Q: What is the target, and where does the binder sit on it?

The target sequence is: MLTVYFAGGCFWGTQHYFKQIKGVVNTCVGYANSTIPHPTYHEVCTGMTMAVEGVEVQYDPAVVSLEFLIELYFKSIDPTSLNRQGGDKGTQYRTGIYYTNAEQQHIIIDTVNRLAKDYDRPVVVEIMQLKNFYPAEEYHQDYLDKNPNGYCHIHPELFELARKANMQ

The starting minibinder, 73 residues long, is: SLEGMTKEELIDRRDEILEEIAEAAWELGISSQAVSAYYSGELPDVLTENEEFKEIYEEKISQIDPVEEALAQ

The predicted pose of the binder on its target:
């Protein structure tokens, strides 16, 4: 099992998206790269912690590659939108991919650079080392499983796309 | 002038400057990681190797500094 961290806006929708992908075996929502330890949801919402709403993604590399996960991730976001996804505006909603080693860093940079060529505006997805990750409060975990009609910035059709993508 | 700007206007101004950084990197054919330096305080290697971009980046960061000072009040 390998672990990588993604930020794609509100982590309720981002978590649910990754959970649909064959080869993703576990997910946890949380606050990444905070300037303070153990920030609360409300502290993150102030923007003062510089933390991003992120998802810890554990995947089986024999089933799904990191490159493929990044390709699917790009379909779930507007990669040209700075500090906003859907109706959610703030630095905590910025897009990003966070690595924990140099091999991940190289794969992420190469993949993002390749995908960016399909855009006519700057891709602003943050590529940065993961400095810390604090799991969010329990009620945030698996939120859209617990609340199927809850708020989601990701269009429902994209969950089906994610579910089917690695089945071929 | 930054005087009289609301917190929301200051945030928008900062994000506008960050977008200008991203556009400069794009125009020079460099990676989109330019904005990452703002959040980390570290310039990625691909950016430090381009002296033209480095000058632009440093100028844009100097424009962000007073906005951040205003936001901290």
């Amino acid at each position: 099992m390998l672990t990588v961290y993604f930020a794609g806006g509100c982590f309720w929708g981002t978590q649910h998206y990754f959970k649909q992908i064959k080869g993703v075996v576990n997910t946890c929502v949380g606050y990444a790269n905070s300037t303070i330890p153990h920030p609360t949801y409300h502290e993150v919402c102030t923007g003062m912690t510089m933390a991003v709403e992120g998802v810890e993604v554990q995947y089986d590399p024999a089933v799904v590659s990191l490159e493929f996960l990044i390709e699917l991730y790009f379909k779930s976001i507007d990669p040209t939108s700075l500090n906003r996804q859907g109706g959610d505006k703030g630095t905590q909603y910025r897009t990003g991919i966070y690595y924990t080693n140099a091999e991940q860093q190289h794969i992420i940079i190469d993949t993002v650079n390749r995908l960016a060529k399909d855009y006519d505006r700057p891709v602003v997805v943050e590529i940065m080392q993961l400095k810390n990750f604090y799991p969010a409060e329990e009620y945030h975990q698996d939120y859209l499983d617990k609340n199927p009609n809850g708020y989601c910035h990701i269009h429902p059709e994209l969950f089906e796309l994610a579910r089917k993508a690695n089945m071929q | 002038s930054l005087e009289g700007m609301t917190k929301e206007e200051l945030i928008d101004r900062r994000d506008e400057i960050l977008e200008e950084i991203a556009e400069a990197a794009w125009e020079l054919g460099i990676s989109s990681q330019a904005v990452s330096a703002y959040y980390s305080g570290e310039l990625p290697d691909v950016l430090t190797e381009n002296e033209e971009f480095k000058e632009i980046y440093e100028e844009k960061i100097s424009q962000i500094d007073p906005v951040e000072e205003a936001l901290a009040q």

A: The target is peptide methionine sulfoxide reductase MsrA from Bacteroidales. The binder's first helix lies against target loops bearing Leu82, Asn83, Lys89 and Pro122, while its second helix meets the strand from Glu126 to Met128. All structures and binding outcomes here are computed predictions, not measurements.

Q: What happens with I11F and W26F, both in the first helix?

A: Predicted affinity is much higher, and this becomes the baseline. Binder Ile11 has no stable contact, whereas Phe11 reaches target Gly47 and Met48. Binder Phe26 keeps tryptophan's contacts with target Arg121 and Pro122, trading Ala116 and Tyr119 for Asp120. The added aromatic packing at position 11 may help, but the two mutations share the credit.

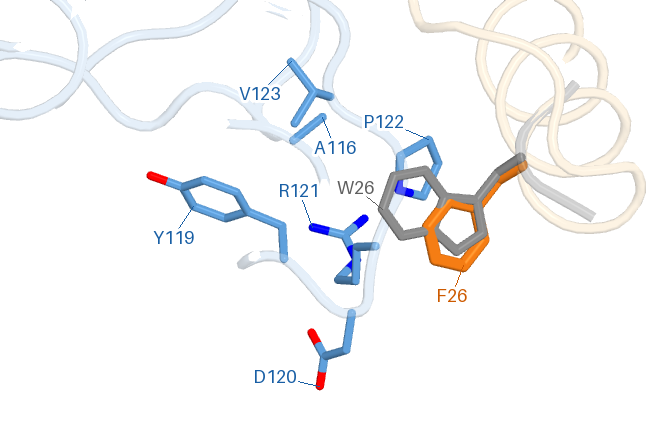
W26F beside target Tyr119 to Pro122, with the old side chain gray, the new one orange and target residues blue. Dashes in these pictures mark polar contacts in a single prediction; the text counts only contacts that most of the models share.

Q: How about S36V and Y39I in the second helix?

A: The pair scores below the baseline. Binder Tyr39 lies against target Met50, Arg94 and Glu126 and hydrogen-bonds to Asn83, while isoleucine only grazes Glu126. Binder Val36 lacks serine's hydroxyl and loses the hydrogen bond to the target's Ile127 backbone. Either loss could matter.

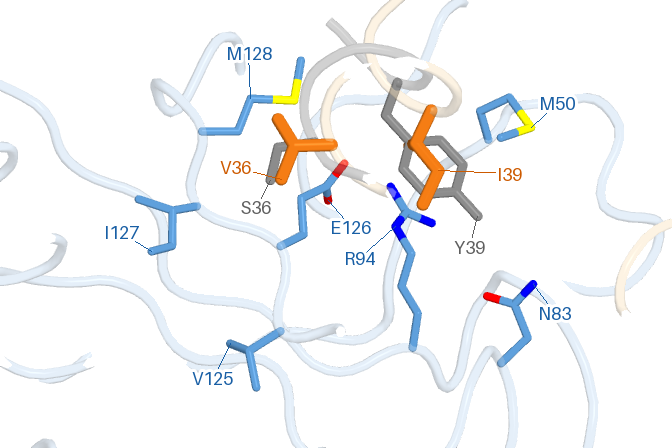
Y39I and S36V near target Met50, Asn83, Arg94, Glu126 and Ile127.

Q: What do I30L and S40N do?

A: Predicted affinity is essentially unchanged, so the baseline stays. Binder loop position 30 makes no lasting target contact with either side chain, and Asn40 in the second helix rests on target Met128 as serine does.

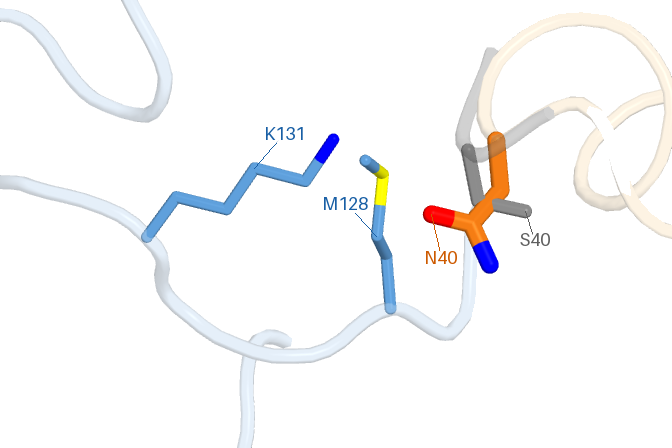
S40N beside target Met128 and Lys131.

Q: And S36V with Y39T?

A: The modelled interface deteriorates. Binder Val36 again gives up the bond to target Ile127, and Thr39 only brushes target Glu126. Threonine has a hydroxyl, but it is probably too short to reach the partners of the tyrosine.

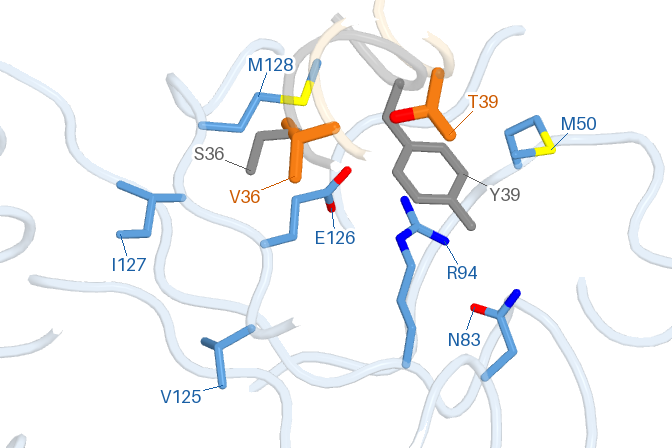
Y39T and S36V near target Asn83, Arg94, Glu126 and Ile127.

Q: What follows from D15E and F26K in the first helix?

A: They are expected to reduce affinity sharply. Binder Glu15 keeps aspartate's contacts with target Leu82 and Asn83. Binder Lys26 still meets target Arg121 and Pro122 and adds a hydrogen bond to the Tyr119 backbone, but a flexible chain may cover this loop less well than a ring. Binder Phe11 also shifts from target Gly47 and Met48 to Asn83 and Lys89.

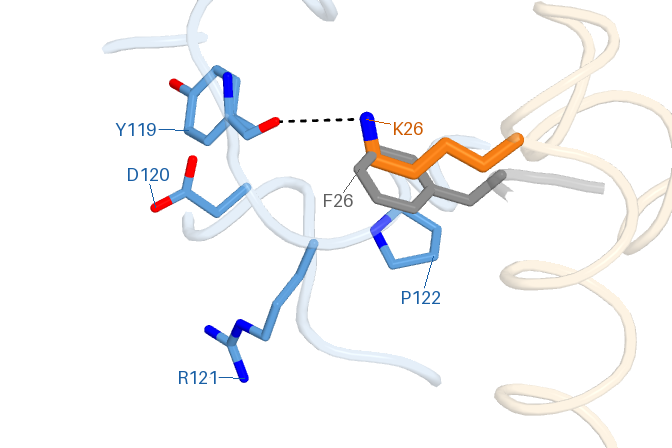
F26K beside target Tyr119, Asp120, Arg121 and Pro122.

Q: What about S31G and S32V, in the loop between those helices?

A: The modelled interface improves, and both mutations join the baseline. Binder Ser32 touches target Val123, whereas Val32 settles against Val112 and Asn113 on a target helix, plausibly burying more nonpolar surface. Binder position 31 only skims Asn113 either way, though glycine might help the loop turn. Elsewhere, binder Lys7 gains a hydrogen bond to the backbone of target Thr46.

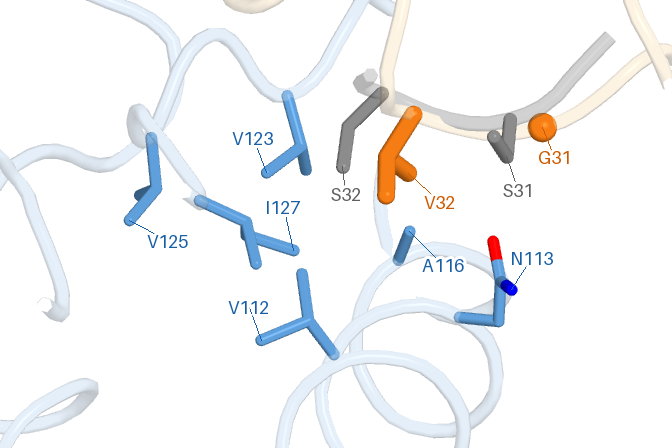
S32V and S31G near target Val112, Asn113 and Val123.

Q: How does the step with F11I and Y39I fare?

A: It scores far below the baseline. Binder Ile11 loses the packing against target Gly47 and Met48. Binder Ile39 hardly reaches target Met50, Arg94 and Glu126, and its side chain cannot bond to Asn83. Being hydrophobic seems insufficient without the reach of the rings.

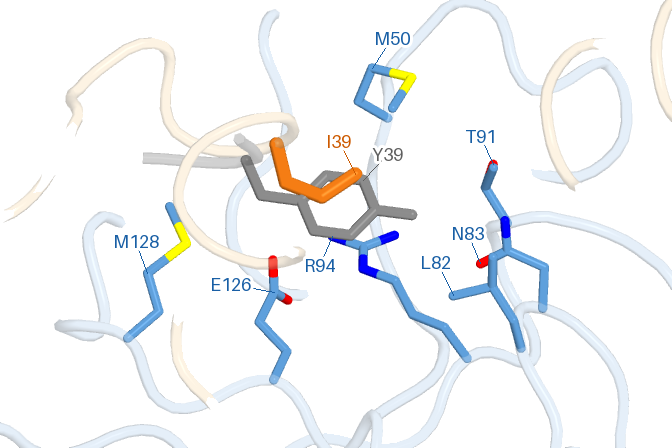
Y39I near target Met50, Asn83, Arg94 and Glu126.

Q: And if Y39I comes with Q33L?

A: Predicted affinity is lower. Binder Leu33, in the second helix, touches target Ile109 just as glutamine does. Binder Ile39 does meet target Arg94 and Glu126 here, but the Met50 contact and Asn83 hydrogen bond are gone, making the missing tyrosine the likelier cause.

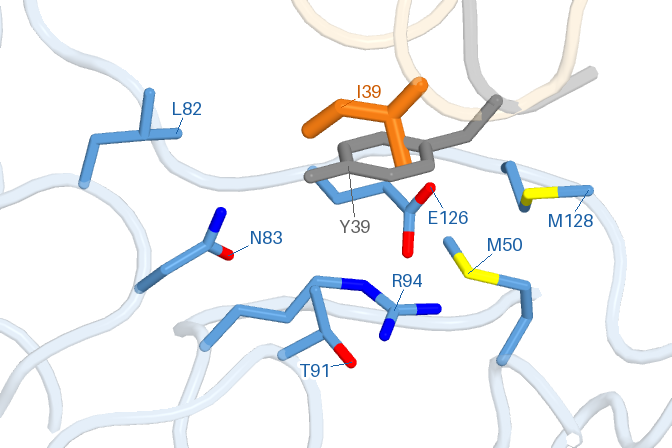
Y39I with target Met50, Leu82, Asn83, Arg94 and Glu126.

Q: What do S36G and S40H bring?

A: They are expected to reduce affinity. Binder His40 keeps the contact with target Met128 and adds the target's Asn33, but binder Gly36 loses the hydrogen bond to the target's Ile127 backbone. Glycine may also loosen the second helix, where Tyr39 no longer touches target Glu126.

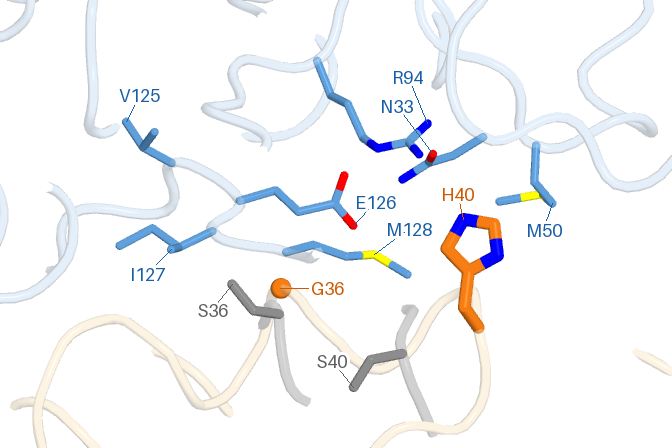
S40H and S36G near target Asn33, Glu126, Ile127 and Met128.

Q: What is the result of R14E and F26T?

A: The modelled interface deteriorates severely. Beforehand, binder Arg14 in the first helix lightly touches target Met50 and Thr91, and binder Phe26 covers target Asp120 to Pro122. The variant cannot be placed reliably on the target, so there are no new contacts to show whether the charge reversal or the lost ring matters more.

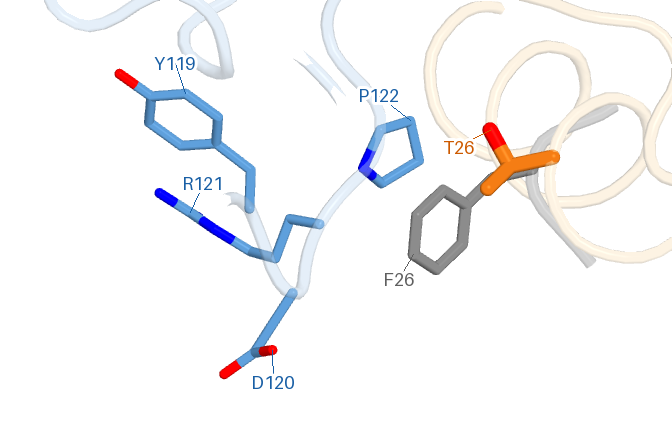
F26T with target Tyr119, Asp120, Arg121 and Pro122.

Q: How do K7E and D15E compare with the baseline?

A: Predicted affinity is much lower. Binder Glu7 loses lysine's hydrogen bond to target Thr46, since a carboxylate cannot donate one, while binder Glu15 retains target Leu82 and Asn83. As in the earlier D15E step, binder Phe11 leaves target Gly47 and Met48, and binder Glu8 forms a salt bridge with target Lys89. The longer acid may nudge the first helix, though its effect is not isolated.

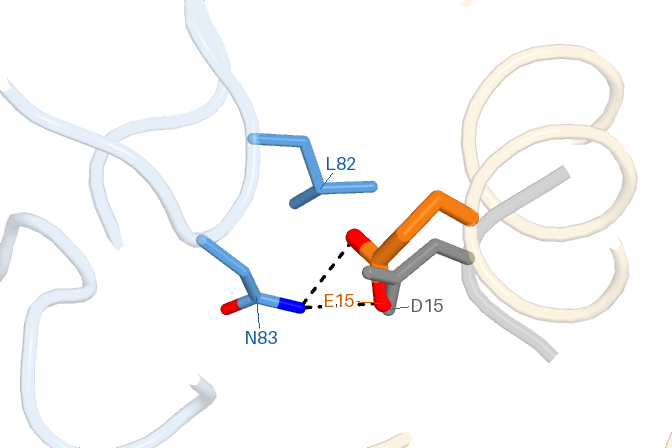
D15E beside target Leu82 and Asn83.

Q: What about Q33L with P66A?

A: This pair is expected to enhance affinity and is carried into the baseline. Binder Leu33 touches both target Ile109 and Ile127, where glutamine touches only Ile109, and a nonpolar side chain plausibly suits those two isoleucines. Binder position 66, in the fourth helix, has no persistent target contact before or after, but alanine could steady that helix.

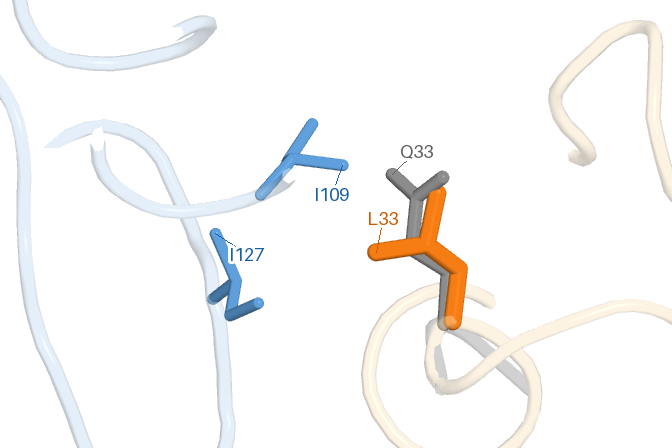
Q33L beside target Ile109 and Ile127.

Q: What happens with F26W and V32S?

A: The design scores far below the baseline. Binder Trp26 meets the same target residues as phenylalanine, so contacts reveal no penalty there. Binder Ser32 hydrogen-bonds to target Asn113, but valine already does so through its backbone while also nestling against Val112 and Asn113. Losing that packing probably contributes.

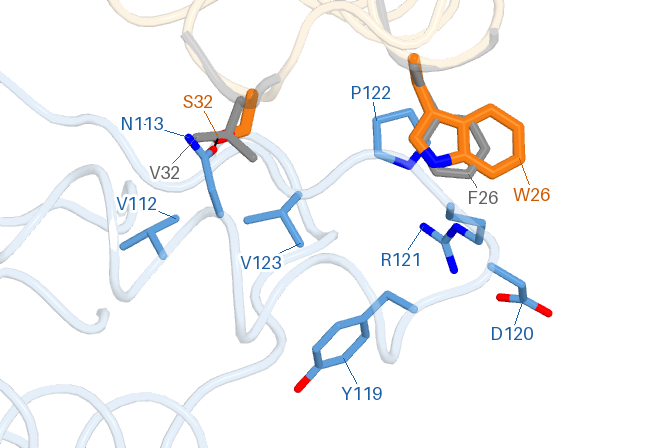
F26W and V32S near target Val112, Asn113 and Asp120 to Pro122.

Q: And D15E together with Y39T?

A: Predicted affinity is far lower. Binder Asp15 and Tyr39 both hydrogen-bond to target Asn83, and both bonds disappear. Binder Glu15 keeps only target Leu82, while binder Thr39 bonds to target Glu126 and touches Met128. Those contacts apparently cannot replace the hold on Asn83, Met50 and Arg94.

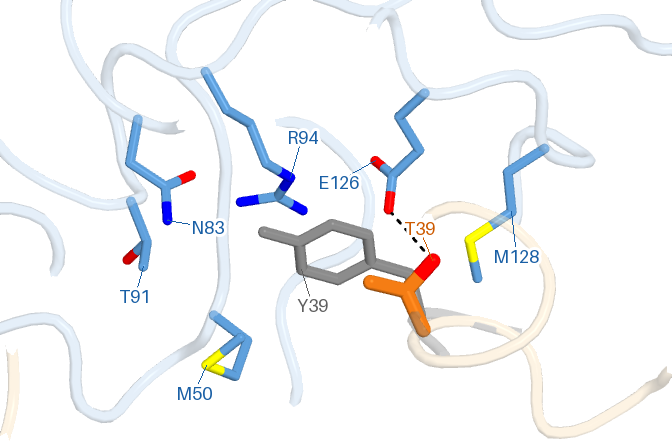
Y39T near target Met50, Asn83, Arg94, Glu126 and Met128.

Q: What do F11N and V35K do?

A: The modelled interface deteriorates greatly. Binder Asn11 loses the ring's contacts with target Gly47 and Met48 and finds no stable substitute. In the second helix, Lys35 keeps valine's contact with target Val124, bonds to its backbone and reaches Leu82. However, it also brings a positive charge near target Arg94, which may repel it.

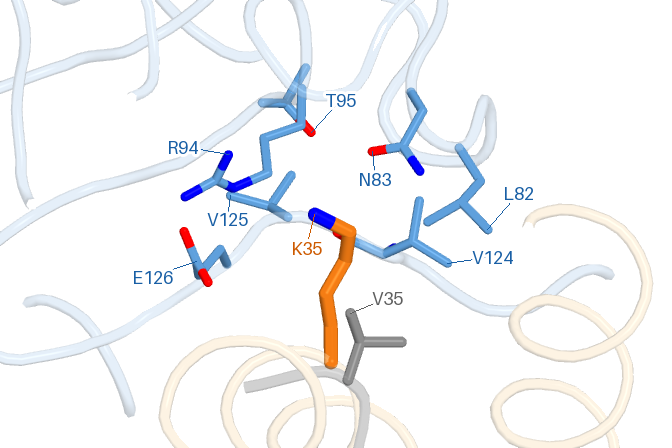
V35K near target Leu82, Arg94 and Val124.

Q: Which design is best overall?

A: It is the one carrying I11F, W26F, S31G, S32V, Q33L and P66A. Its interface is confidently modelled, and its predicted affinity is much higher than that of the starting design.

Its sequence is: SLEGMTKEELFDRRDEILEEIAEAAFELGIGVLAVSAYYSGELPDVLTENEEFKEIYEEKISQIDAVEEALAQ

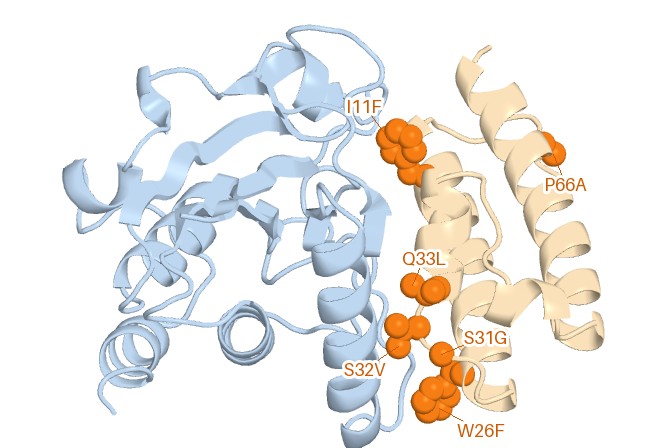
The final complex, with the target pale blue, the binder pale orange and side chains that differ from the start as orange spheres.

Q: What does this target want from a binder?

A: The predictions favor phenylalanine at binder positions 11 and 26, against the target loops around Met48 and Pro122. They also favor Tyr39, which spans target Met50, Arg94 and Glu126 and joins binder Asp15 in bonding to Asn83. Nonpolar Val32 and Leu33 suit target Val112, Ile109 and Ile127, while binder Ser36 and Lys7 supply hydrogen bonds to the target backbone.

They disfavor designs that replace those rings with smaller or charged side chains, lengthen Asp15, remove the Ser36 hydroxyl, make position 7 acidic or put lysine near target Arg94. Because the mutations come in pairs, each preference at a single position remains an inference.